Design review of an antibody Fv against an Hpt domain-containing protein

The target is an Hpt domain-containing protein from unclassified Lachnospiraceae: MDLQTKMRLERLGMDVPSTLARFLDNEKMLIKFLKKFEADDNMVKLTAAIKGGDVKTAFEAAHVLKGISANLSLGNLNTLISEQTELLRKEHLTQAGKMLPEVQEAYDEAKQIISILKV

The starting Fv has these heavy and light variable domains: VH: EVQLVESGGGLVKPGGSLKLSCAASGFDFSDSEMSWVRQTPEKRLEWVATINRRYKLKYYPDSVKGRFTISRDNAKNSLYLQMSSLRSEDTAMYYCARSIYDINIGVYFDYWGQGTSVTVSS VL: EIVLTQSPALMAASPGEKVTITCSVSLSDGYNSMFWYQQKSETSPKPWIYGTSKLASGVPVRFSGSGSGTSYSLTISSMEAEDAATYYCQQDSYRLFTFGGGTKLEIK

Co-folded model of the target and the binder:
């Protein structure tokens, strides 16, 4: 893995050595799975559900994003969405809503960096 | 009226430590991403650290990673920079800055304090 | 590391002259945009141009910014004495920020 690609992934909060080990040191496989994140629509669902007061739908979308970010080692997004998921589990909708700007920023950054990775 | 006032600079020996503070007023500090930027004696500008609104995400260049820690206290409208293992190349004027994020154009620093001077000399 | 190279490092211009300052980027990464700051002697930098071409509040309309990819510029259509300052470009690569070395602009 070249230095620029490693730096980009580290900016997302990824521990690159341990993540590559989980992908059998196969950089191409790791990038291929990251590229699947480009098709994610759970952030749109999460935002709409929180703004509409639908705690159940918001929790379901957040929980999916938590799983995806954990599996892809997107540490920055995973840290924020994990806290938001627990607020939604407890039905603390107002507090979960206050996290939306930070969660959206981490999500958008992940999509932008992933979009420029070469397969 | 946005105000950012840095303090805590001074003279320190190599390997030493300092903690810088920045007092913020005139804006919603708890809703702002904040940064430290330094200016060397050669007048080069170097980004040092950034912290998000909820202080769970922190960003550093490799030159200071592991030595510097950015933190914030939103109840006190205060930003901090804990510096350790200081080197002569850390000698600079340290500015507290408010960061503005725009998804289409990125991050820039829309307000800078007056700075606090740090000199690392044996 | 993403290196920003400003040119020239030092220049002087007479009142009324057109001034162009350039900033080149070693690698086009991140937001495809440039930020500019003005710094006068004994003061902190001020935002001047953001998003490549948008003027910050209070910036005279004689200033403009342009560019894309690896090549960006700041232009003063007609130099005034108050424009004498040092100008820095800055890029953002997903919260990895670097600055140019600065261009010191003097009035003749």
């Amino acid at each position: 893995m070249d230095l620029q690609t490693k730096m980009r992934l580290e900016r997302l909060g990824m521990d690159v050595p341990s993540t590559l080990a989980r992908f059998l040191d196969n950089e191409k496989m790791l990038i291929k799975f990251l590229k699947k994140f480009e098709a994610d629509d759970n952030m749109v669902k999460l935002t709409a559900a929180i703004k509409g007061g639908d705690v159940k739908t918001a929790f379901e979308a957040a929980h999916v994003l938590k799983g995806i970010s954990a599996n892809l080692s997107l540490g920055n997004l995973n840290t924020l969405i994990s806290e938001q998921t627990e607020l939604l589990r407890k039905e603390h909708l107002t507090q979960a809503g206050k996290m939306l700007p930070e969660v959206q920023e981490a999500y958008d950054e992940a999509k932008q960096i992933i979009s420029i990775l070469k397969v | 009226e946005v105000q950012l006032v840095e303090s805590g600079g001074g003279l320190v020996k190599p390997g030493g430590s300092l903690k810088l503070s920045c007092a913020a007023s005139g804006f919603d500090f708890s809703d702002s991403e904040m940064s430290w930027v330094r200016q060397t004696p050669e007048k080069r500008l170097e980004w040092v650290a950034t912290i998000n609104r909820r202080y769970k995400l922190k960003y550093y260049p490799d030159s200071v990673k592991g030595r510097f820690t950015i933190s914030r206290d939103n109840a006190k409208n205060s930003l901090y920079l804990q510096m350790s293992s200081l080197r002569s190349e850390d000698t600079a004027m340290y500015y507290c800055a408010r960061s503005i994020y725009d998804i289409n154009i990125g991050v820039y620093f829309d307000y800078w304090g007056q700075g606090t001077s740090v000199t690392v000399s044996s | 590391e993403i290196v920003l190279t400003q040119s020239p490092a030092l220049m002087a211009a007479s009142p009324g002259e057109k001034v162009t300052i350039t900033c080149s980027v070693s690698l086009s990464d991140g937001y495809n945009s440039m930020f500019w700051y003005q710094q006068k002697s004994e003061t902190s930098p001020k935002p001047w141009i953001y998003g490549t071409s948008k003027l910050a509040s209070g910036v005279p309309v004689r200033f403009s910014g342009s560019g894309s990819g690896t090549s960006y510029s700041l232009t003063i259509s007609s130099m005034e004495a108050e424009d004498a300052a040092t100008y820095y470009c800055q890029q953002d690569s997903y919260r990895l920020f670097t600055f140019g070395g600065g261009t010191k602009l003097e009035i003749k």

Binder residues carry H: or L: for the heavy or light chain, and target residues have no prefix. Numbering is sequential along each chain. All structures and outcomes here are computed, not measured.

The site is helical and largely acidic. In the starting model, the heavy chain meets Glu83, Glu102, Glu105 and Asp108, while the light chain reaches Glu105, Glu109, nonpolar Ile113 and a basic pair, Arg8 and Arg11. Each design mutates the parent, meaning the best design so far, which at first is the starting Fv.

The first design carries H:Lys56→Asn, and its predicted hold on the target is about as firm as the parent's. In CDR-H2, the lysine forms a salt bridge with Glu83. A neutral asparagine cannot do that, and the variant has no reliable pose to show what it does instead. The bridge appears dispensable, but the parent is unchanged.

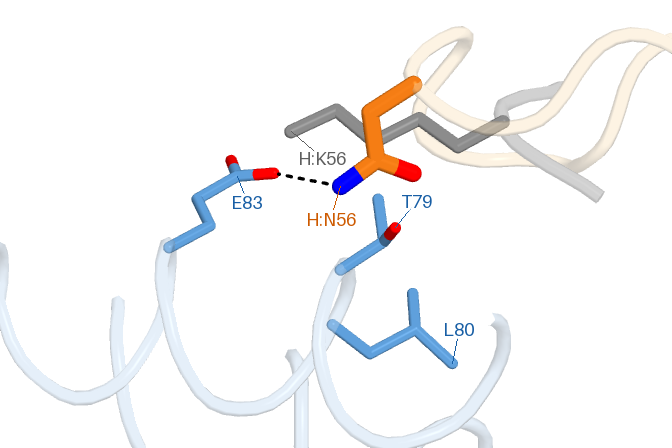
H:Lys56→Asn is shown with the old side chain gray, the new one orange, and target residues Thr79, Leu80 and Glu83 blue. In every panel, a dashed line is a polar contact in that particular model; the text goes by what most predictions agree on, which may be fewer bonds.

For H:Arg53→Asn, predicted affinity declines. This CDR-H2 arginine lies against Glu102 and forms a salt bridge with Glu105. The variant's placement is uncertain, but asparagine lacks the long reach and charged guanidinium group that probably suit these glutamates. Arginine stays.

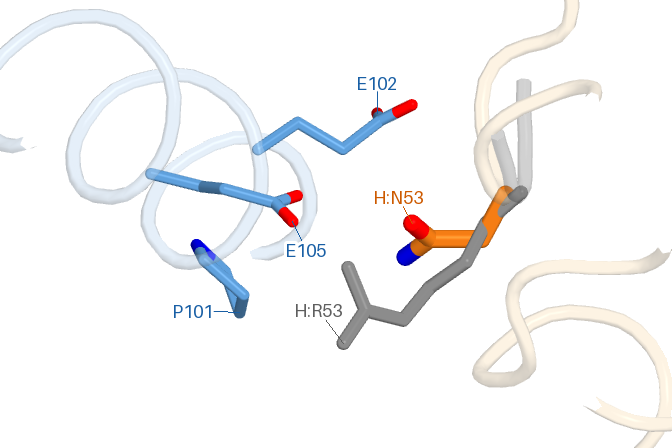
H:Arg53→Asn is shown beside Pro101, Glu102 and Glu105.

With L:Gly30→Val, the binder is expected to bind more tightly. Glycine at this CDR-L1 position makes no consistent target contact, whereas valine rests against Ile116. Covering a nonpolar patch with a small hydrophobic side chain plausibly explains the gain. This design becomes the parent.

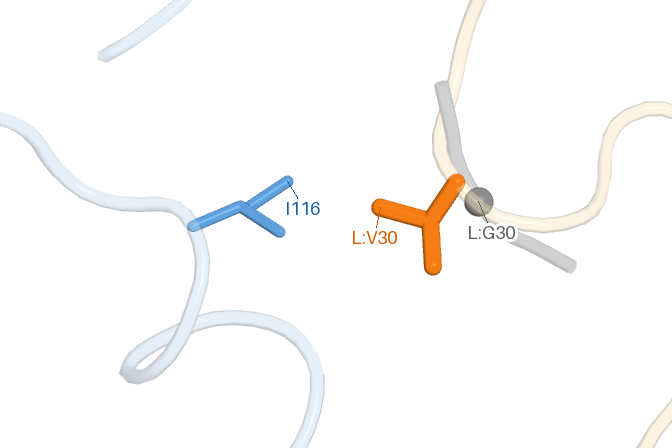
L:Gly30→Val is shown with Ile116.

The L:Asp29→Gly mutant is predicted to bind less avidly than the parent. The CDR-L1 aspartate, which paired with Arg8 in the starting model, now only grazes Arg8, Arg11 and Ile116. The mutant has no dependable pose. It may suffer from losing a negative charge near the arginines or from a more flexible loop, and it is dropped.

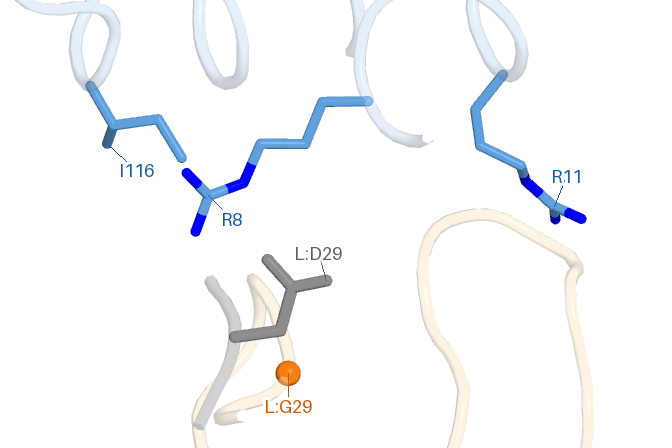
L:Asp29→Gly is shown near Arg8, Arg11 and Ile116.

Judged against the parent, the L:Asp29→Asn variant's modelled hold is far looser. Asparagine keeps roughly the shape of aspartate without its charge, so both replacements suggest that an acid matters near Arg8 and Arg11, however light its contact. This pose is also unresolved, and contacts do not explain why the loss exceeds that with glycine. Aspartate stays.

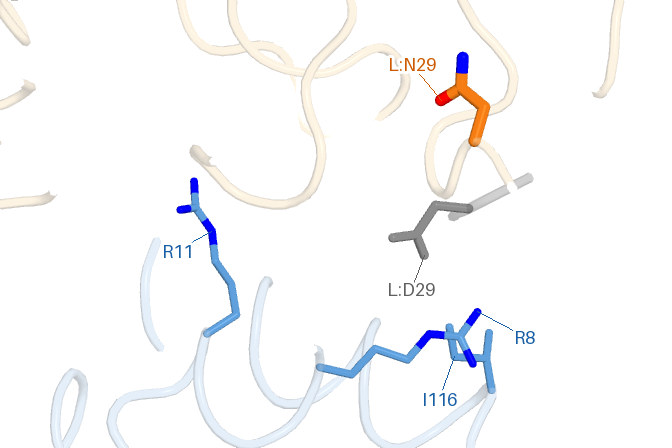
L:Asp29→Asn is shown near Arg8, Arg11 and Ile116.

For L:Tyr94→Val, computed affinity improves. The CDR-L3 tyrosine touches Arg11, Glu109, Gln112 and Ile113 and hydrogen bonds to Gln112. Valine keeps only the packing against Glu109 and Ile113. Lost contacts do not explain a gain, though a compact side chain may let the loop sit more comfortably against the helices. Valine is carried forward.

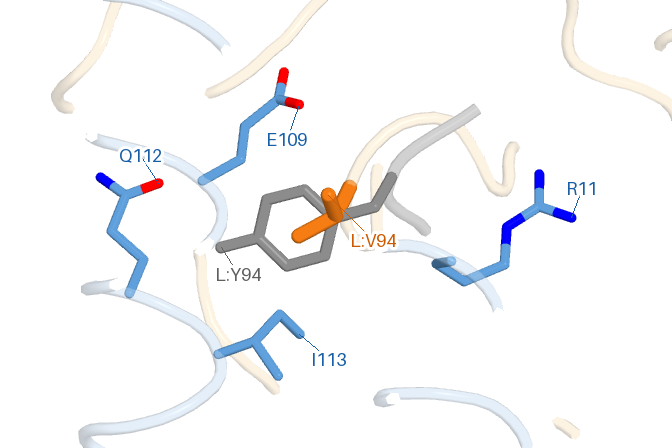
L:Tyr94→Val is shown among Arg11, Glu109, Gln112 and Ile113.

With H:Tyr59→Lys, binding is expected to be much less tight. This CDR-H2 tyrosine only brushes Arg11 and Asn76, and the variant cannot be placed with confidence. A positive charge near Arg11 may be unwelcome, or the ring may support the neighboring loops. The parent keeps tyrosine.

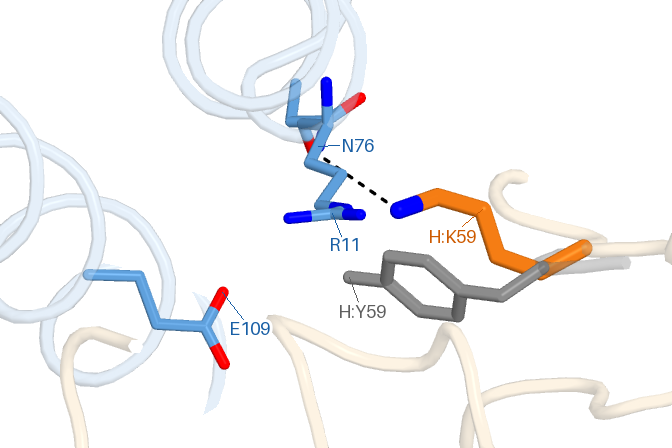
H:Tyr59→Lys is shown with Arg11, Asn76 and Glu109.

The L:Asp92→Tyr mutant is predicted to bind more avidly than the parent. Aspartate here in CDR-L3 has no stable target contact, while tyrosine packs against Glu109 and hydrogen bonds to it. Glu109 also gains a hydrogen bond from L:Tyr31 and packing from H:Tyr101, and H:Asn52 settles against Glu102. In exchange, H:Arg54 loses its salt bridge and backbone hydrogen bond to Glu102, and H:Lys56 its bridge to Glu83. Replacing an acid with a neutral hydrogen-bond donor beside Glu109 seems to outweigh those losses. This is the new parent.

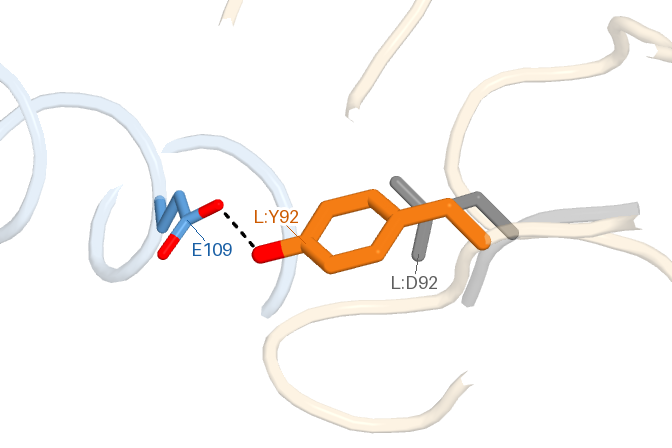
L:Asp92→Tyr is shown beside Glu109.

Against that parent, the L:Val94→Phe variant's predicted hold is far looser. Valine sits against Glu109 and Ile113, but no trustworthy pose emerges with phenylalanine. Since tyrosine also fares worse than valine, the likely lesson is that an aromatic ring is too bulky here. Valine stays.

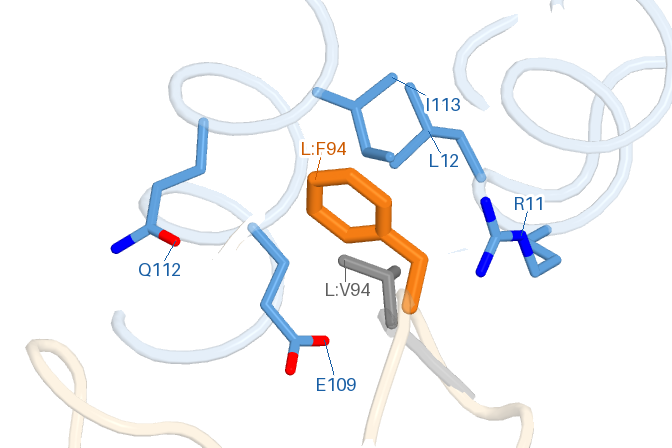
L:Val94→Phe is laid onto the parent's pose, with Arg11, Leu12, Glu109, Gln112 and Ile113.

For L:Tyr92→Arg, predicted affinity declines sharply. Arginine forms salt bridges with Glu105 and Glu109, and H:Lys56 regains its bridge to Glu83. However, Glu109 loses its contacts with the replaced tyrosine, H:Tyr101 and L:Tyr31, and L:Ser93 loses its backbone hydrogen bond to Arg11. Complementary charge apparently cannot replace the cluster of tyrosines around Glu109, and the mutation is dropped.

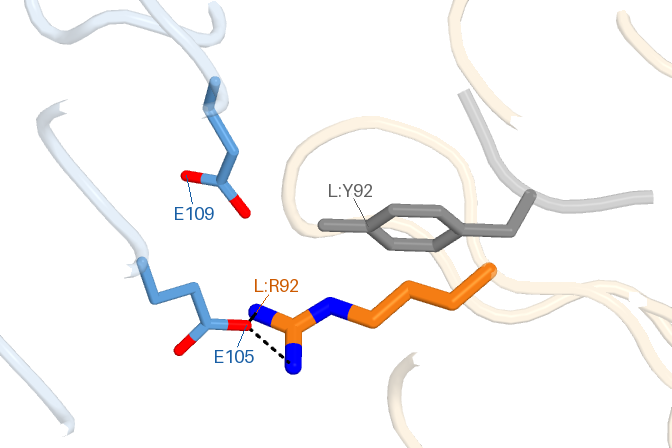
L:Tyr92→Arg is shown with Glu105 and Glu109.

With L:Tyr31→Phe, the binder is expected to bind about as tightly. The CDR-L1 ring still lies against Gln112, but the hydrogen bond to Glu109 goes with the hydroxyl, and L:Val30 loses contact with Ile116. That hydroxyl seems to contribute little. The parent retains tyrosine.

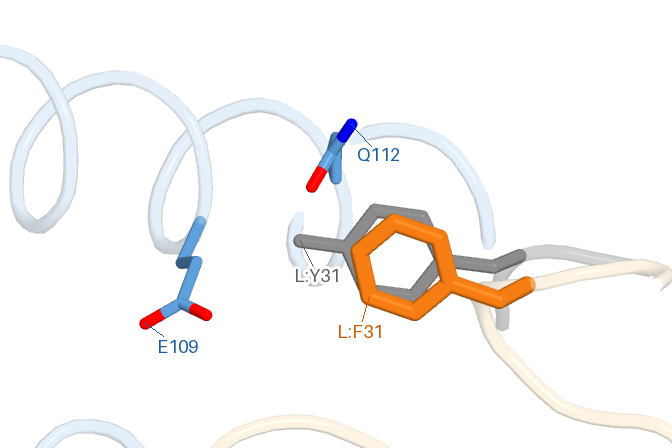
L:Tyr31→Phe is shown with Glu109 and Gln112.

The H:Ile103→Val mutant is predicted to bind much as the parent does. Either residue at this CDR-H3 position contacts Asp108 and makes a backbone hydrogen bond to Gln112, so isoleucine's extra carbon appears unimportant. The mutation is not carried forward.

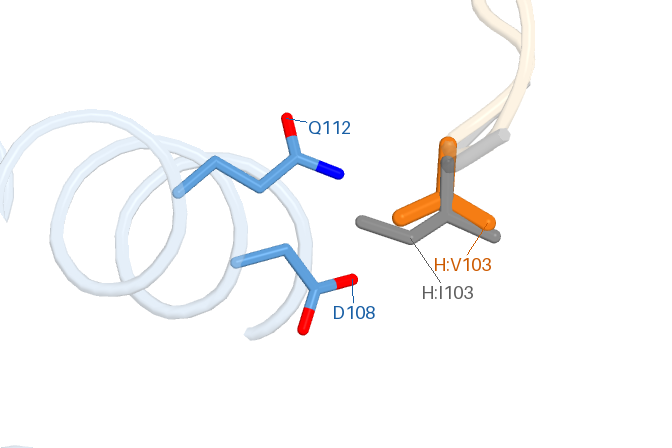
H:Ile103→Val is shown beside Asp108 and Gln112.

Judged against the parent, the H:Arg53→Gly variant's computed hold is looser. Glycine keeps the backbone hydrogen bond to Glu102 but gives up the packing there and the salt bridge with Glu105. H:Asn52 loses its hydrogen bond to Glu102. H:Arg54 leaves Glu83 and Met99, gaining a backbone hydrogen bond to Glu102 but lying against the like-charged Lys98. H:Arg53 may therefore help position the whole loop, and it is kept.

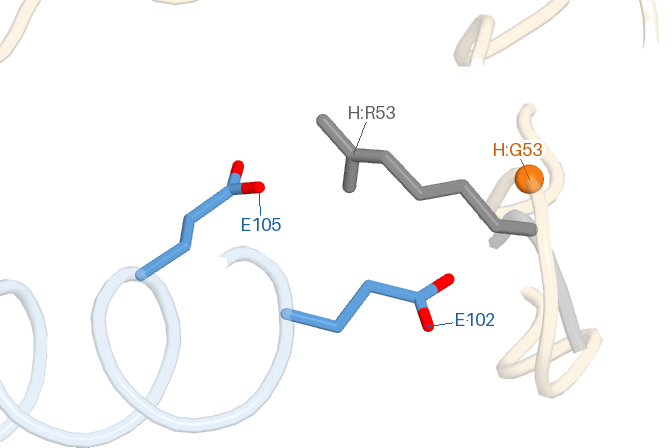
H:Arg53→Gly is shown with Glu102 and Glu105.

For H:Arg53→Lys, modelled affinity falls steeply. Lysine retains the positive charge, yet yields no convincing pose to compare with arginine's contacts at Glu102 and Glu105. Together with asparagine and glycine, this points to a need for arginine's particular reach and hydrogen-bonding geometry. Why lysine fares so poorly is unexplained. Arginine again stays.

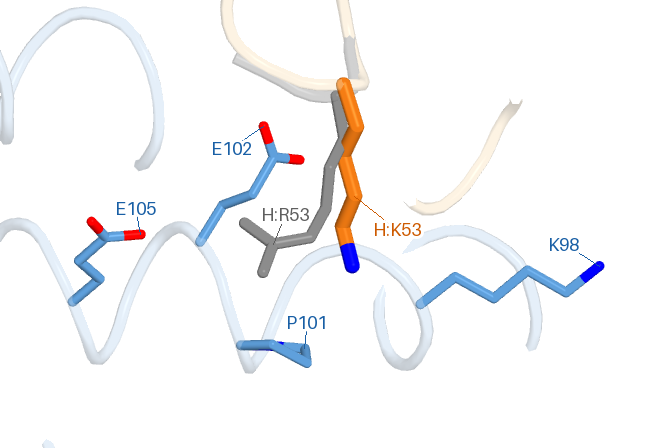
H:Arg53→Lys is shown near Lys98, Pro101, Glu102 and Glu105.

With L:Ser93→Asp, the binder is expected to bind more tightly. The CDR-L3 serine makes side-chain and backbone hydrogen bonds to Arg11. Aspartate keeps the backbone bond and forms salt bridges with both Arg8 and Arg11, while L:Val94 gains a backbone hydrogen bond to Arg11 and packing against Leu12. H:Tyr101 loses contact with Glu109, and Gln112 loses its hydrogen bond with H:Ile103 and its packing with L:Val30. Matching the basic patch probably more than repays these losses, and the mutation is kept.

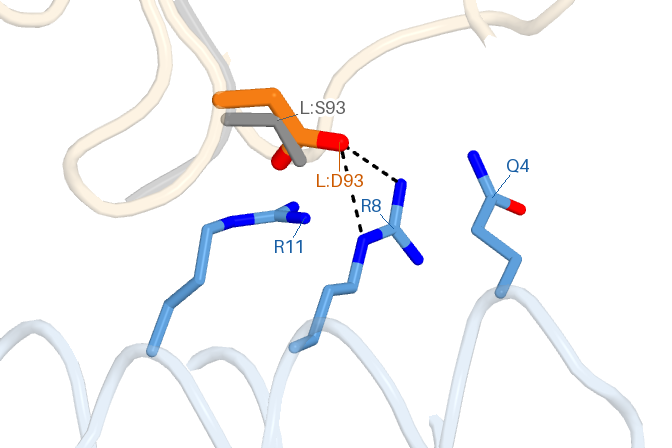
L:Ser93→Asp is shown with Gln4, Arg8 and Arg11.

The best design combines L:Gly30→Val, L:Asp92→Tyr, L:Ser93→Asp and L:Tyr94→Val. It is predicted to bind far better than the starting Fv, and its interface is modelled with confidence.

Its sequence is: VH: EVQLVESGGGLVKPGGSLKLSCAASGFDFSDSEMSWVRQTPEKRLEWVATINRRYKLKYYPDSVKGRFTISRDNAKNSLYLQMSSLRSEDTAMYYCARSIYDINIGVYFDYWGQGTSVTVSS VL: EIVLTQSPALMAASPGEKVTITCSVSLSDVYNSMFWYQQKSETSPKPWIYGTSKLASGVPVRFSGSGSGTSYSLTISSMEAEDAATYYCQQYDVRLFTFGGGTKLEIK

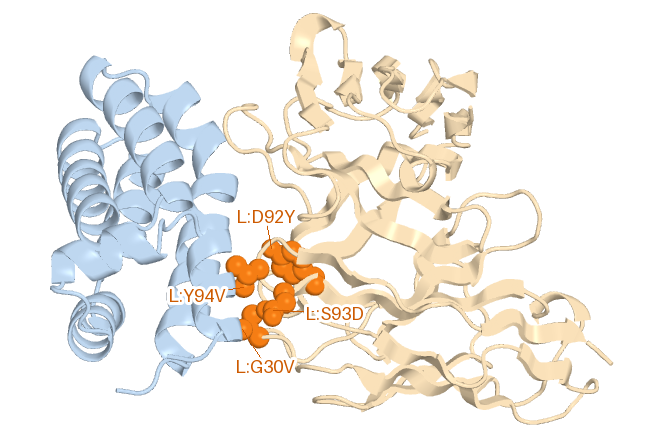
The whole final complex is shown with the target pale blue, the binder pale orange, and side chains that differ from the start as orange spheres.

The predictions favor a binder that meets each part of this site with different chemistry. On the acidic stretch, they favor arginine specifically at H:53, against Glu102 and Glu105. At Glu109, they prefer tyrosine at L:92 to either aspartate or arginine. Near Arg8 and Arg11, they favor aspartates at L:93 and L:29. The nonpolar surface of Leu12, Ile113 and Ile116 suits compact valines at L:94 and L:30, both of which touch Ile113 in the final model.

H:56, H:103 and L:31 each tolerate the one replacement tried. The predictions argue against aromatic bulk at L:94, against removing the charge at L:29 or putting lysine in place of H:Tyr59 despite their faint contacts, and against assuming that any positive side chain will suit an acidic surface.